Biochemist: This site mixes charged side chains with methionines and aromatic rings, so a binder must cover greasy surface without stranding charges. What are the molecules?

Structural biologist: The target is a helix-turn-helix domain protein from an unclassified Sporosarcina, and the binder is a nanobody. Every structure and binding outcome here is predicted, not measured.

Biochemist: The target sequence is MVSARHEPTILILEDIEIKWTWKESELLHFREMWDDGVPINDLARELKTNRRSVALLVMDQEMKGEIGQRKFGLWGN

The starting nanobody is QVQLQESGGGLVQAGESLRLSCAASGGTSSLIVMGWFRQAPGKEREFVASIFVDIGGTYAMDFVKGRFTISRDNSKNTLYLQMNSLKPEDTAVYYCAAIADDDGDDEAASADYWGQGTQVTVSS

Co-folded model of the target and the binder:
């Protein structure tokens, strides 16, 4: 399959603002707030990002076992 | 404004199954998470399960794991909760809930939407 080497690529979802990369300090802060029951709106505010990015972070960190379940899920408290 | 309407509640015997539905309408393109809560008389409302709208990942509490399955029909903006092996302890009003993405607006309270609830009663 020779054509794949030279095919142009396109970026999808480029109109949706998502924080894909996170510093270790930000992750530690997130996990502490998650364990404290902080609601997603307040998580986004404290992490200086949008709710969609926080929701994706929660899913990633739960899949990796870096956070546990909490009583009220993303809604918090 | 997003509107959520639950249906499918009713009276069933222990061990039976029931499927709840939640139809979402209005500005649904902003939804990022949908989920189910329940509230038994005299108890706090408790989280049951949620689904991430964009990618379909699910998150369910251990007390329902293996018995309840959350799902969503993207084409109809309808959330489902399949409840199997029902127990009297599952008796509650079940609420559909959603979280919207809010473009940095300080009106964060408007980002949480709730249905009116549907009663599930499981007799022993």
């Amino acid at each position: 399959m020779v054509s794949a080497r030279h095919e142009p690529t396109i970026l999808i979802l480029e109109d949706i603002e998502i924080k894909w990369t996170w510093k270790e300090s930000e992750l530690l802060h997130f996990r502490e707030m998650w364990d404290d029951g902080v609601p997603i709106n307040d998580l986004a505010r404290e992490l200086k990002t949008n709710r969609r990015s926080v929701a994706l972070l929660v899913m990633d960190q739960e899949m990796k076992g870096e956070i546990g379940q909490r009583k009220f899920g993303l809604w918090g408290n | 404004q997003v509107q959520l309407q639950e249906s499918g509640g009713g009276l069933v015997q222990a061990g039976e199954s029931l499927r709840l539905s939640c139809a979402a309408s209005g500005g649904t393109s902003s939804l990022i998470v949908m989920g189910w809560f329940r509230q038994a008389p005299g108890k706090e409302r408790e989280f049951v399960a949620s689904i991430f709208v964009d990618i379909g990942g699910t998150y369910a509490m251990d007390f329902v794991k293996g018995r309840f399955t959350i799902s969503r029909d993207n084409s109809k903006n309808t959330l489902y909760l399949q409840m199997n092996s029902l127990k009297p302890e599952d008796t509650a009003v079940y609420y559909c809930a959603a979280i919207a993405d809010d473009d940095g607006d300080d009106e964060a309270a408007s980002a949480d939407y709730w249905g009116q609830g549907t009663q599930v009663t499981v007799s022993s």

Numbering runs sequentially along each chain, without an antibody scheme. Each variant mutates the parent, the best nanobody so far. What do F52→L and I99→R do?

Structural biologist: Predicted binding is weaker. Leucine keeps target A55 but loses M59 and L74. Arginine hydrogen-bonds to the backbone of target W75 but leaves I40 and L74, and the pose shifts. Lost hydrophobic packing is a likely cost.

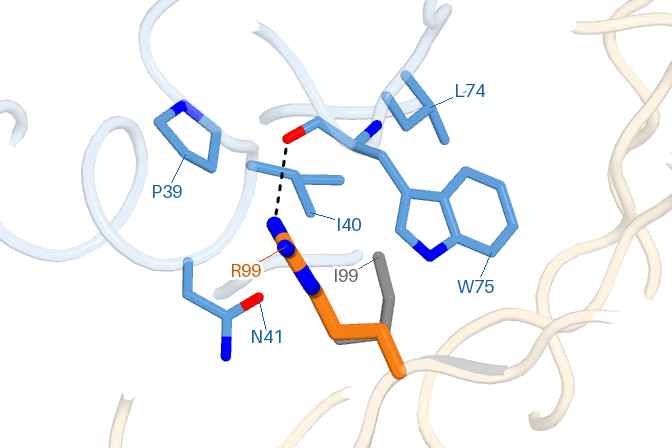
I99→R near target I40, L74 and W75, with the old binder overlaid on the new pose; old side chains are gray, new ones orange and target residues blue. The close-ups each come from a single predicted structure, whose polar contacts are dashed; the description keeps to bonds found in a majority of the models.

Biochemist: What about F52→Y, D101→L and D102→Q?

Structural biologist: The modelled interface deteriorates. Tyrosine trades target M59 and L74 for R52, while removing the CDR3 aspartates breaks their salt bridges to target R52 and R51. Either change could be responsible.

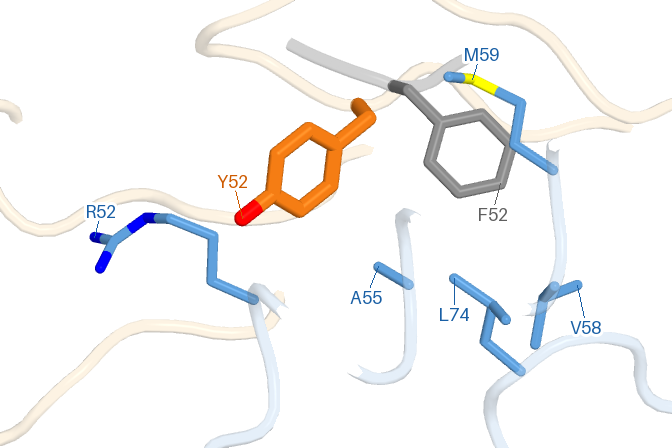
F52→Y near target R52, A55, M59 and L74.

Biochemist: And I32→E, Y59→F and D101→L?

Structural biologist: They are predicted to weaken binding. Glutamate in CDR1 pairs with target R51, but the D101 salt bridge to target R52 disappears. Without its hydroxyl, ring 59 leaves target E62 and Q69 for the nonpolar V58, M59 and L74.

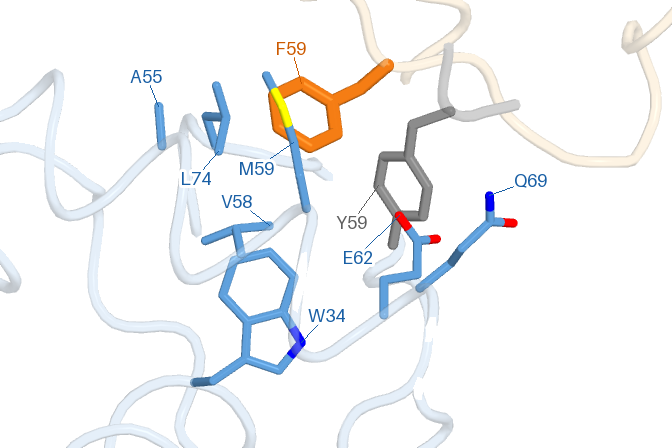
Y59→F near target V58, M59, E62, Q69 and L74.

Biochemist: How do M34→K and Y59→G fare?

Structural biologist: Predicted binding weakens. Position 34 only grazes target W75 either way. Glycine gives up the tyrosine's packing against target E62 and Q69, and binder D62 loses a backbone hydrogen bond to Q69, suggesting that the ring supports this edge.

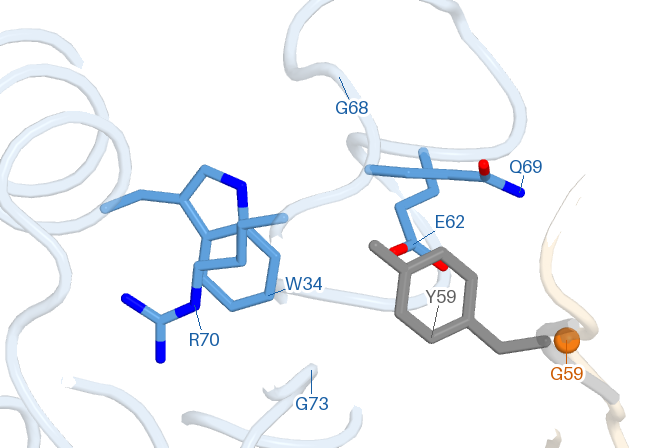
Y59→G near target E62 and Q69.

Biochemist: Suppose we have I32→L, A98→I and D102→N?

Structural biologist: The modelled interface deteriorates. Leucine still lies against target R51 and R52, and position 98 remains marginal. Neutral asparagine loses the salt bridge to R51, a plausible cost, although binder D101 picks up that arginine.

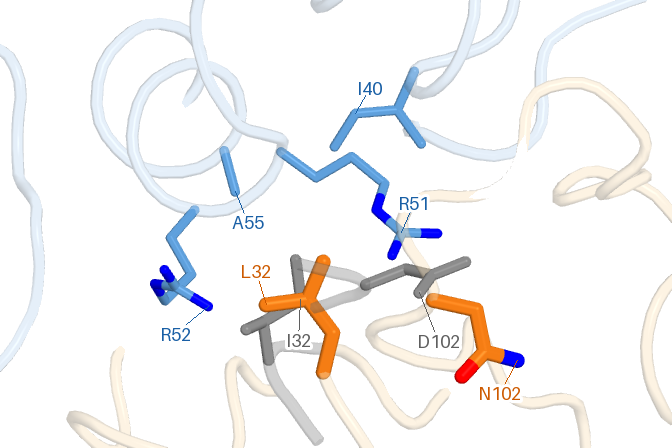
I32→L and D102→N near target R51 and R52.

Biochemist: What of A98→M, D102→W and A111→Q?

Structural biologist: Binding is predicted to be weaker. Tryptophan merely brushes target R51, where aspartate made a salt bridge, so bulk seems a poor substitute for charge. Neither other mutation adds a firm contact.

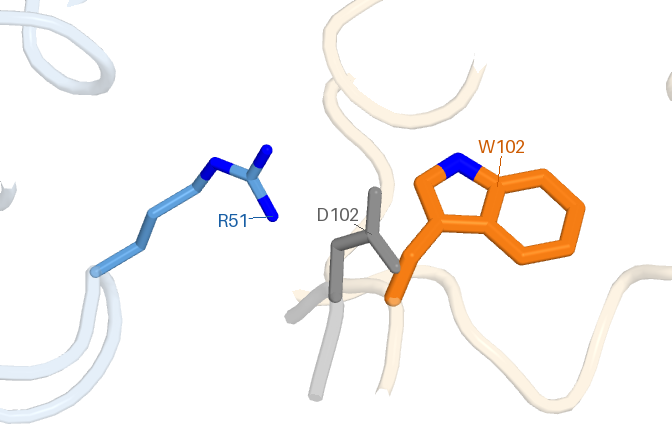
D102→W beside target R51.

Biochemist: And S50→N with I99→L?

Structural biologist: Predicted binding is much stronger, and this becomes the parent. Like the residues they replace, asparagine in CDR2 rests against target W75, and leucine in CDR3 against I40, L74 and W75. Binder Y59 gains a hydrogen bond to target Q69, while binder F52 loses target L74. Better shape fit is possible, but the contacts hardly explain so large a gain.

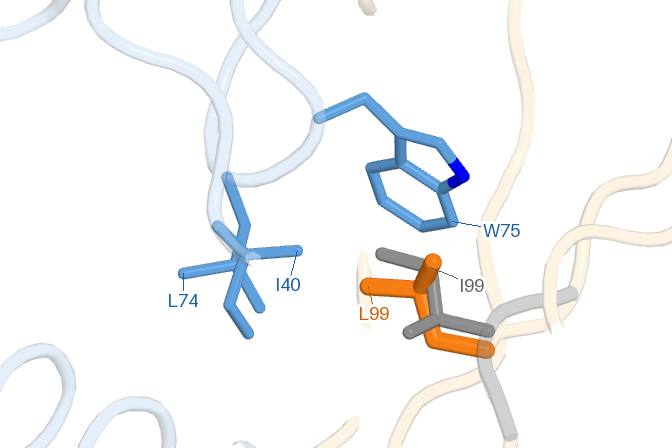
I99→L near target I40, L74 and W75.

Biochemist: What happens with V33→P, A97→S and D101→A?

Structural biologist: The modelled interface deteriorates sharply. Proline retains target L74 and W75, and serine adds a hydrogen bond to W75. However, alanine forfeits the salt bridge to target R52, and binder I32 stops packing against both arginines. Proline may also distort CDR1.

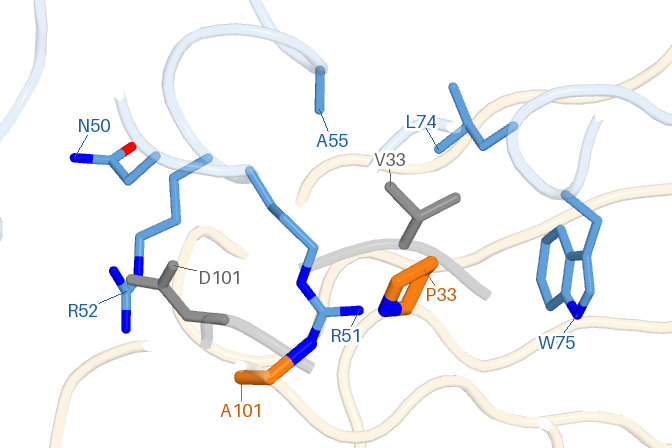
V33→P and D101→A near target R51, R52, L74 and W75.

Biochemist: And G35→Q with A97→S?

Structural biologist: The pair is predicted to weaken binding. Glutamine now presses on target W75, while position 97 and binder V33, F47 and N50 lose their packing there. It probably crowds the pocket holding that ring.

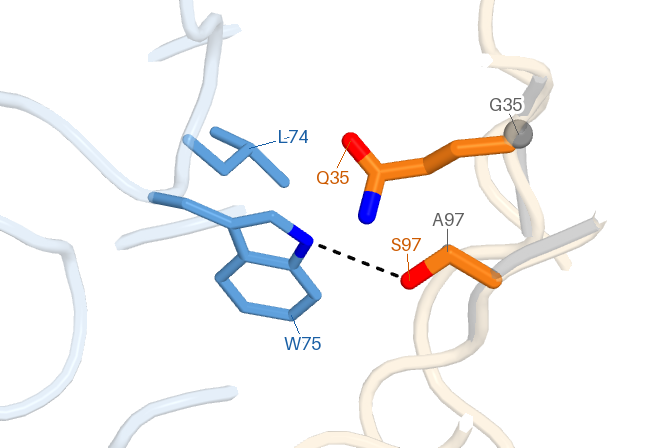
G35→Q and A97→S near target L74 and W75.

Biochemist: How about D54→G, L99→G and A111→K?

Structural biologist: Predicted binding is far weaker. The glycines remove a salt bridge to target R52 and packing on I40, L74 and W75. Target R51 gains a backbone hydrogen bond with position 111 and a salt bridge with binder D112, apparently too little compensation.

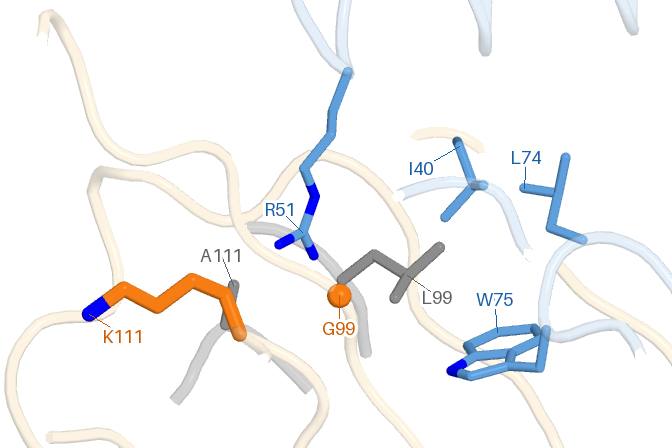
L99→G and A111→K near target I40, R51, L74 and W75.

Biochemist: What do F52→W, G57→R and A100→I give?

Structural biologist: The modelled interface improves, making this the parent. Tryptophan keeps target A55 and M59, adds V58 and L74, and hydrogen-bonds to the A55 backbone. Where glycine offered almost nothing, arginine lays its chain along target M59 and M63 and pairs with E62. Position 100 keeps its backbone hydrogen bond to target R51. The CDR2 mutations look the likelier contributors, though none is isolated.

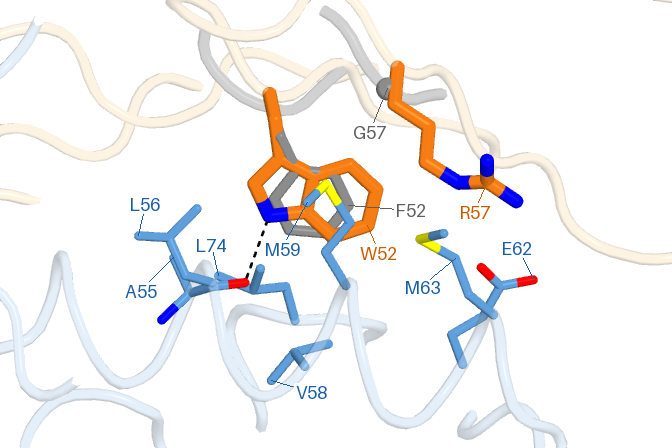
F52→W and G57→R near target A55, V58, M59, E62, M63 and L74.

Biochemist: And I32→F, Y59→R and L99→P?

Structural biologist: Predicted binding is much weaker, with no reliable pose from which to read new contacts. The original residues touched target R51 and R52, E62 and Q69, and I40 and W75, so several regions may suffer at once.

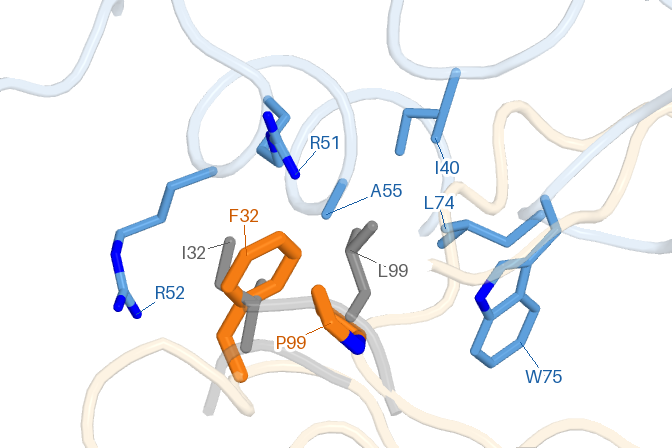
I32→F and L99→P overlaid on the parent's pose, near target I40, R51, R52 and W75.

Biochemist: What about S30→L and A111→D?

Structural biologist: Predicted binding is essentially unchanged, and the parent stays. Position 30 skims target R52 either way. Aspartate loses the alanine's contact with target R51, which appears dispensable.

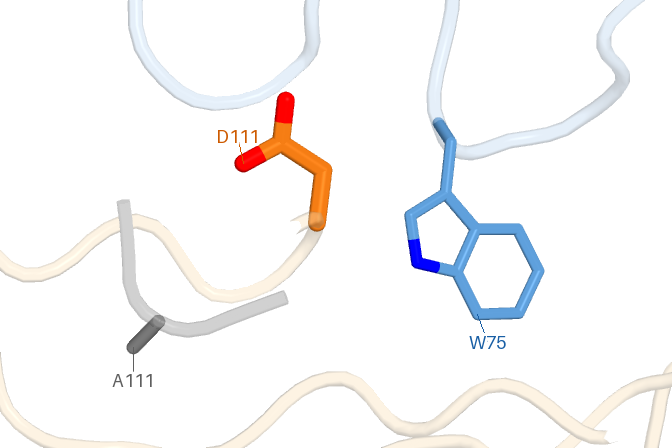
A111→D with target W75, the old binder overlaid on the new pose.

Biochemist: And W52→G with R57→I?

Structural biologist: These are predicted to weaken binding greatly. Glycine surrenders the tryptophan's broad packing and its hydrogen bond to target A55. Isoleucine still touches target M59 and M63 but cannot pair with E62. Both losses probably matter.

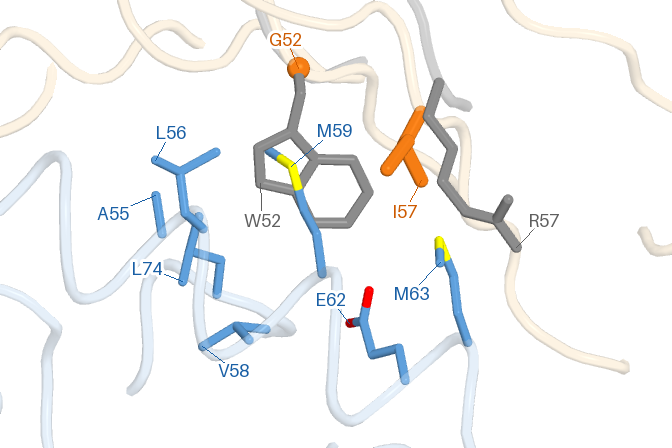
W52→G and R57→I near target A55, V58, M59, E62, M63 and L74.

Biochemist: How do R57→P and A108→G fare?

Structural biologist: The modelled interface deteriorates badly even with binder W52 retained. Proline keeps target M59 but loses M63 and the E62 salt bridge, and may strain CDR2. A108 only grazed target N41 and R51, so position 57 is the likelier cause.

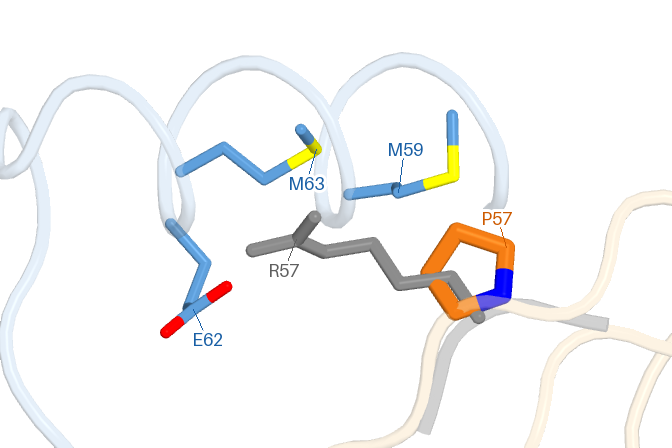
R57→P near target M59, E62 and M63.

Biochemist: What of V33→K, Y59→L and I100→L?

Structural biologist: Binding is predicted to be far weaker, and the pose is too uncertain to interpret. Lysine puts a charge where valine met target L74 and W75, and leucine lacks the hydroxyl for bonding to target Q69. Those are plausible causes only.

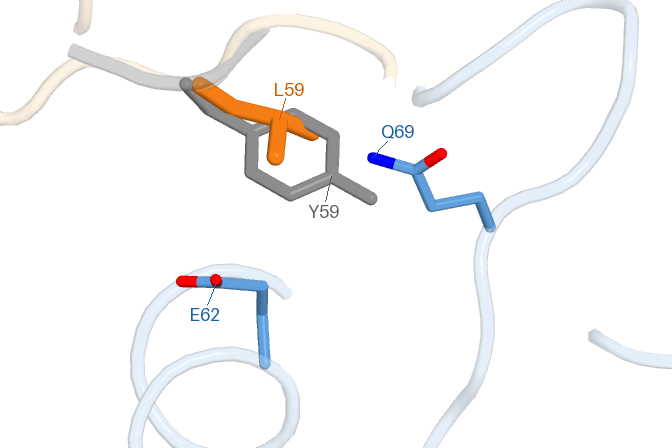
Y59→L overlaid on the parent's pose, near target E62 and Q69.

Biochemist: And L31→I with N50→S?

Structural biologist: Predicted binding weakens sharply. Serine now scarcely reaches target W75, and binder W52 loses target L74. Position 31 loses only a glancing contact with target R52. This suggests that asparagine mattered in the earlier gain, although it never changes alone.

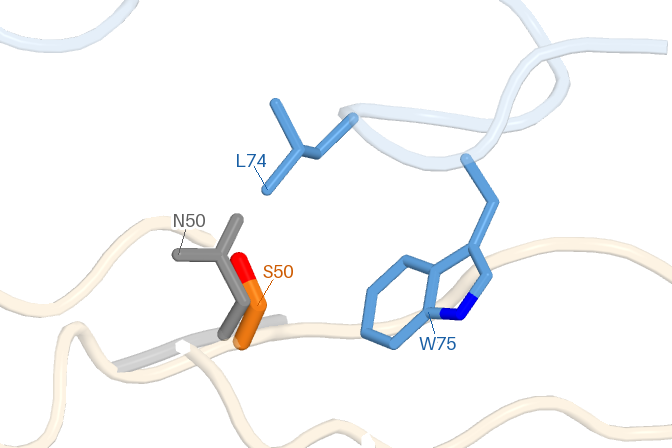
N50→S near target L74 and W75.

Biochemist: What do A109→Y and S110→D do?

Structural biologist: The modelled interface is about as good as before, so the parent remains. Tyrosine brushes target N41 as alanine did, and aspartate loses the serine's faint contact with it. This stretch of CDR3 seems peripheral.

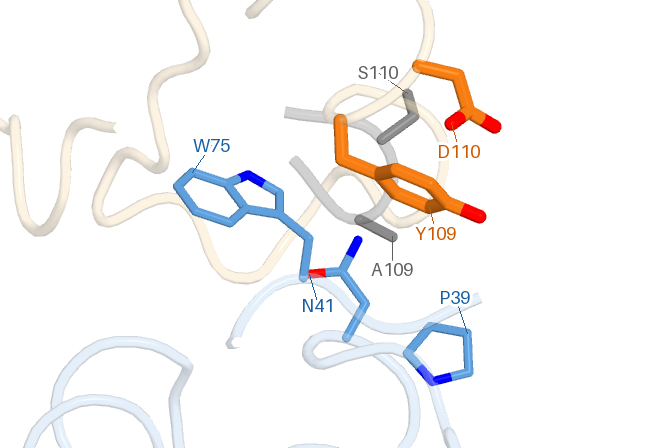
A109→Y and S110→D near target P39, N41 and W75, the old binder overlaid on the new pose.

Biochemist: Which design comes out best overall?

Structural biologist: The one carrying S50→N, F52→W, G57→R, I99→L and A100→I. Its interface is confidently modelled, and predicted binding is much stronger than at the start.

Its sequence is QVQLQESGGGLVQAGESLRLSCAASGGTSSLIVMGWFRQAPGKEREFVANIWVDIGRTYAMDFVKGRFTISRDNSKNTLYLQMNSLKPEDTAVYYCAALIDDDGDDEAASADYWGQGTQVTVSS

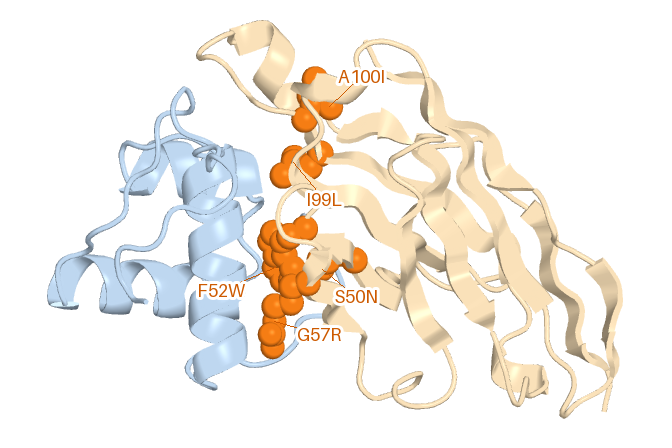
The final complex, with the target pale blue, the binder pale orange and side chains that differ from the start as orange spheres.

Biochemist: So what does this target want from a binder?

Structural biologist: The predictions favor a snug, mostly nonpolar pocket for target W75, lined by binder V33, F37, F47, N50, A97 and L99, with position 35 left small. Along the target helix bearing A55 and M59, they favor tryptophan at binder 52, and arginine at 57 to cover the methionines and pair with target E62. Binder Y59 offers a ring and hydroxyl to target Q69. Aspartates at binder 54, 101 and 102 meet target R51 and R52, with I32 packing alongside.

They disfavor removing those charges, crowding or charging the W75 pocket, and putting glycine or proline at the main packing positions. Binder 30 and 109 to 111 appear more forgiving. Since the mutations come in groups, each single-position preference remains an inference.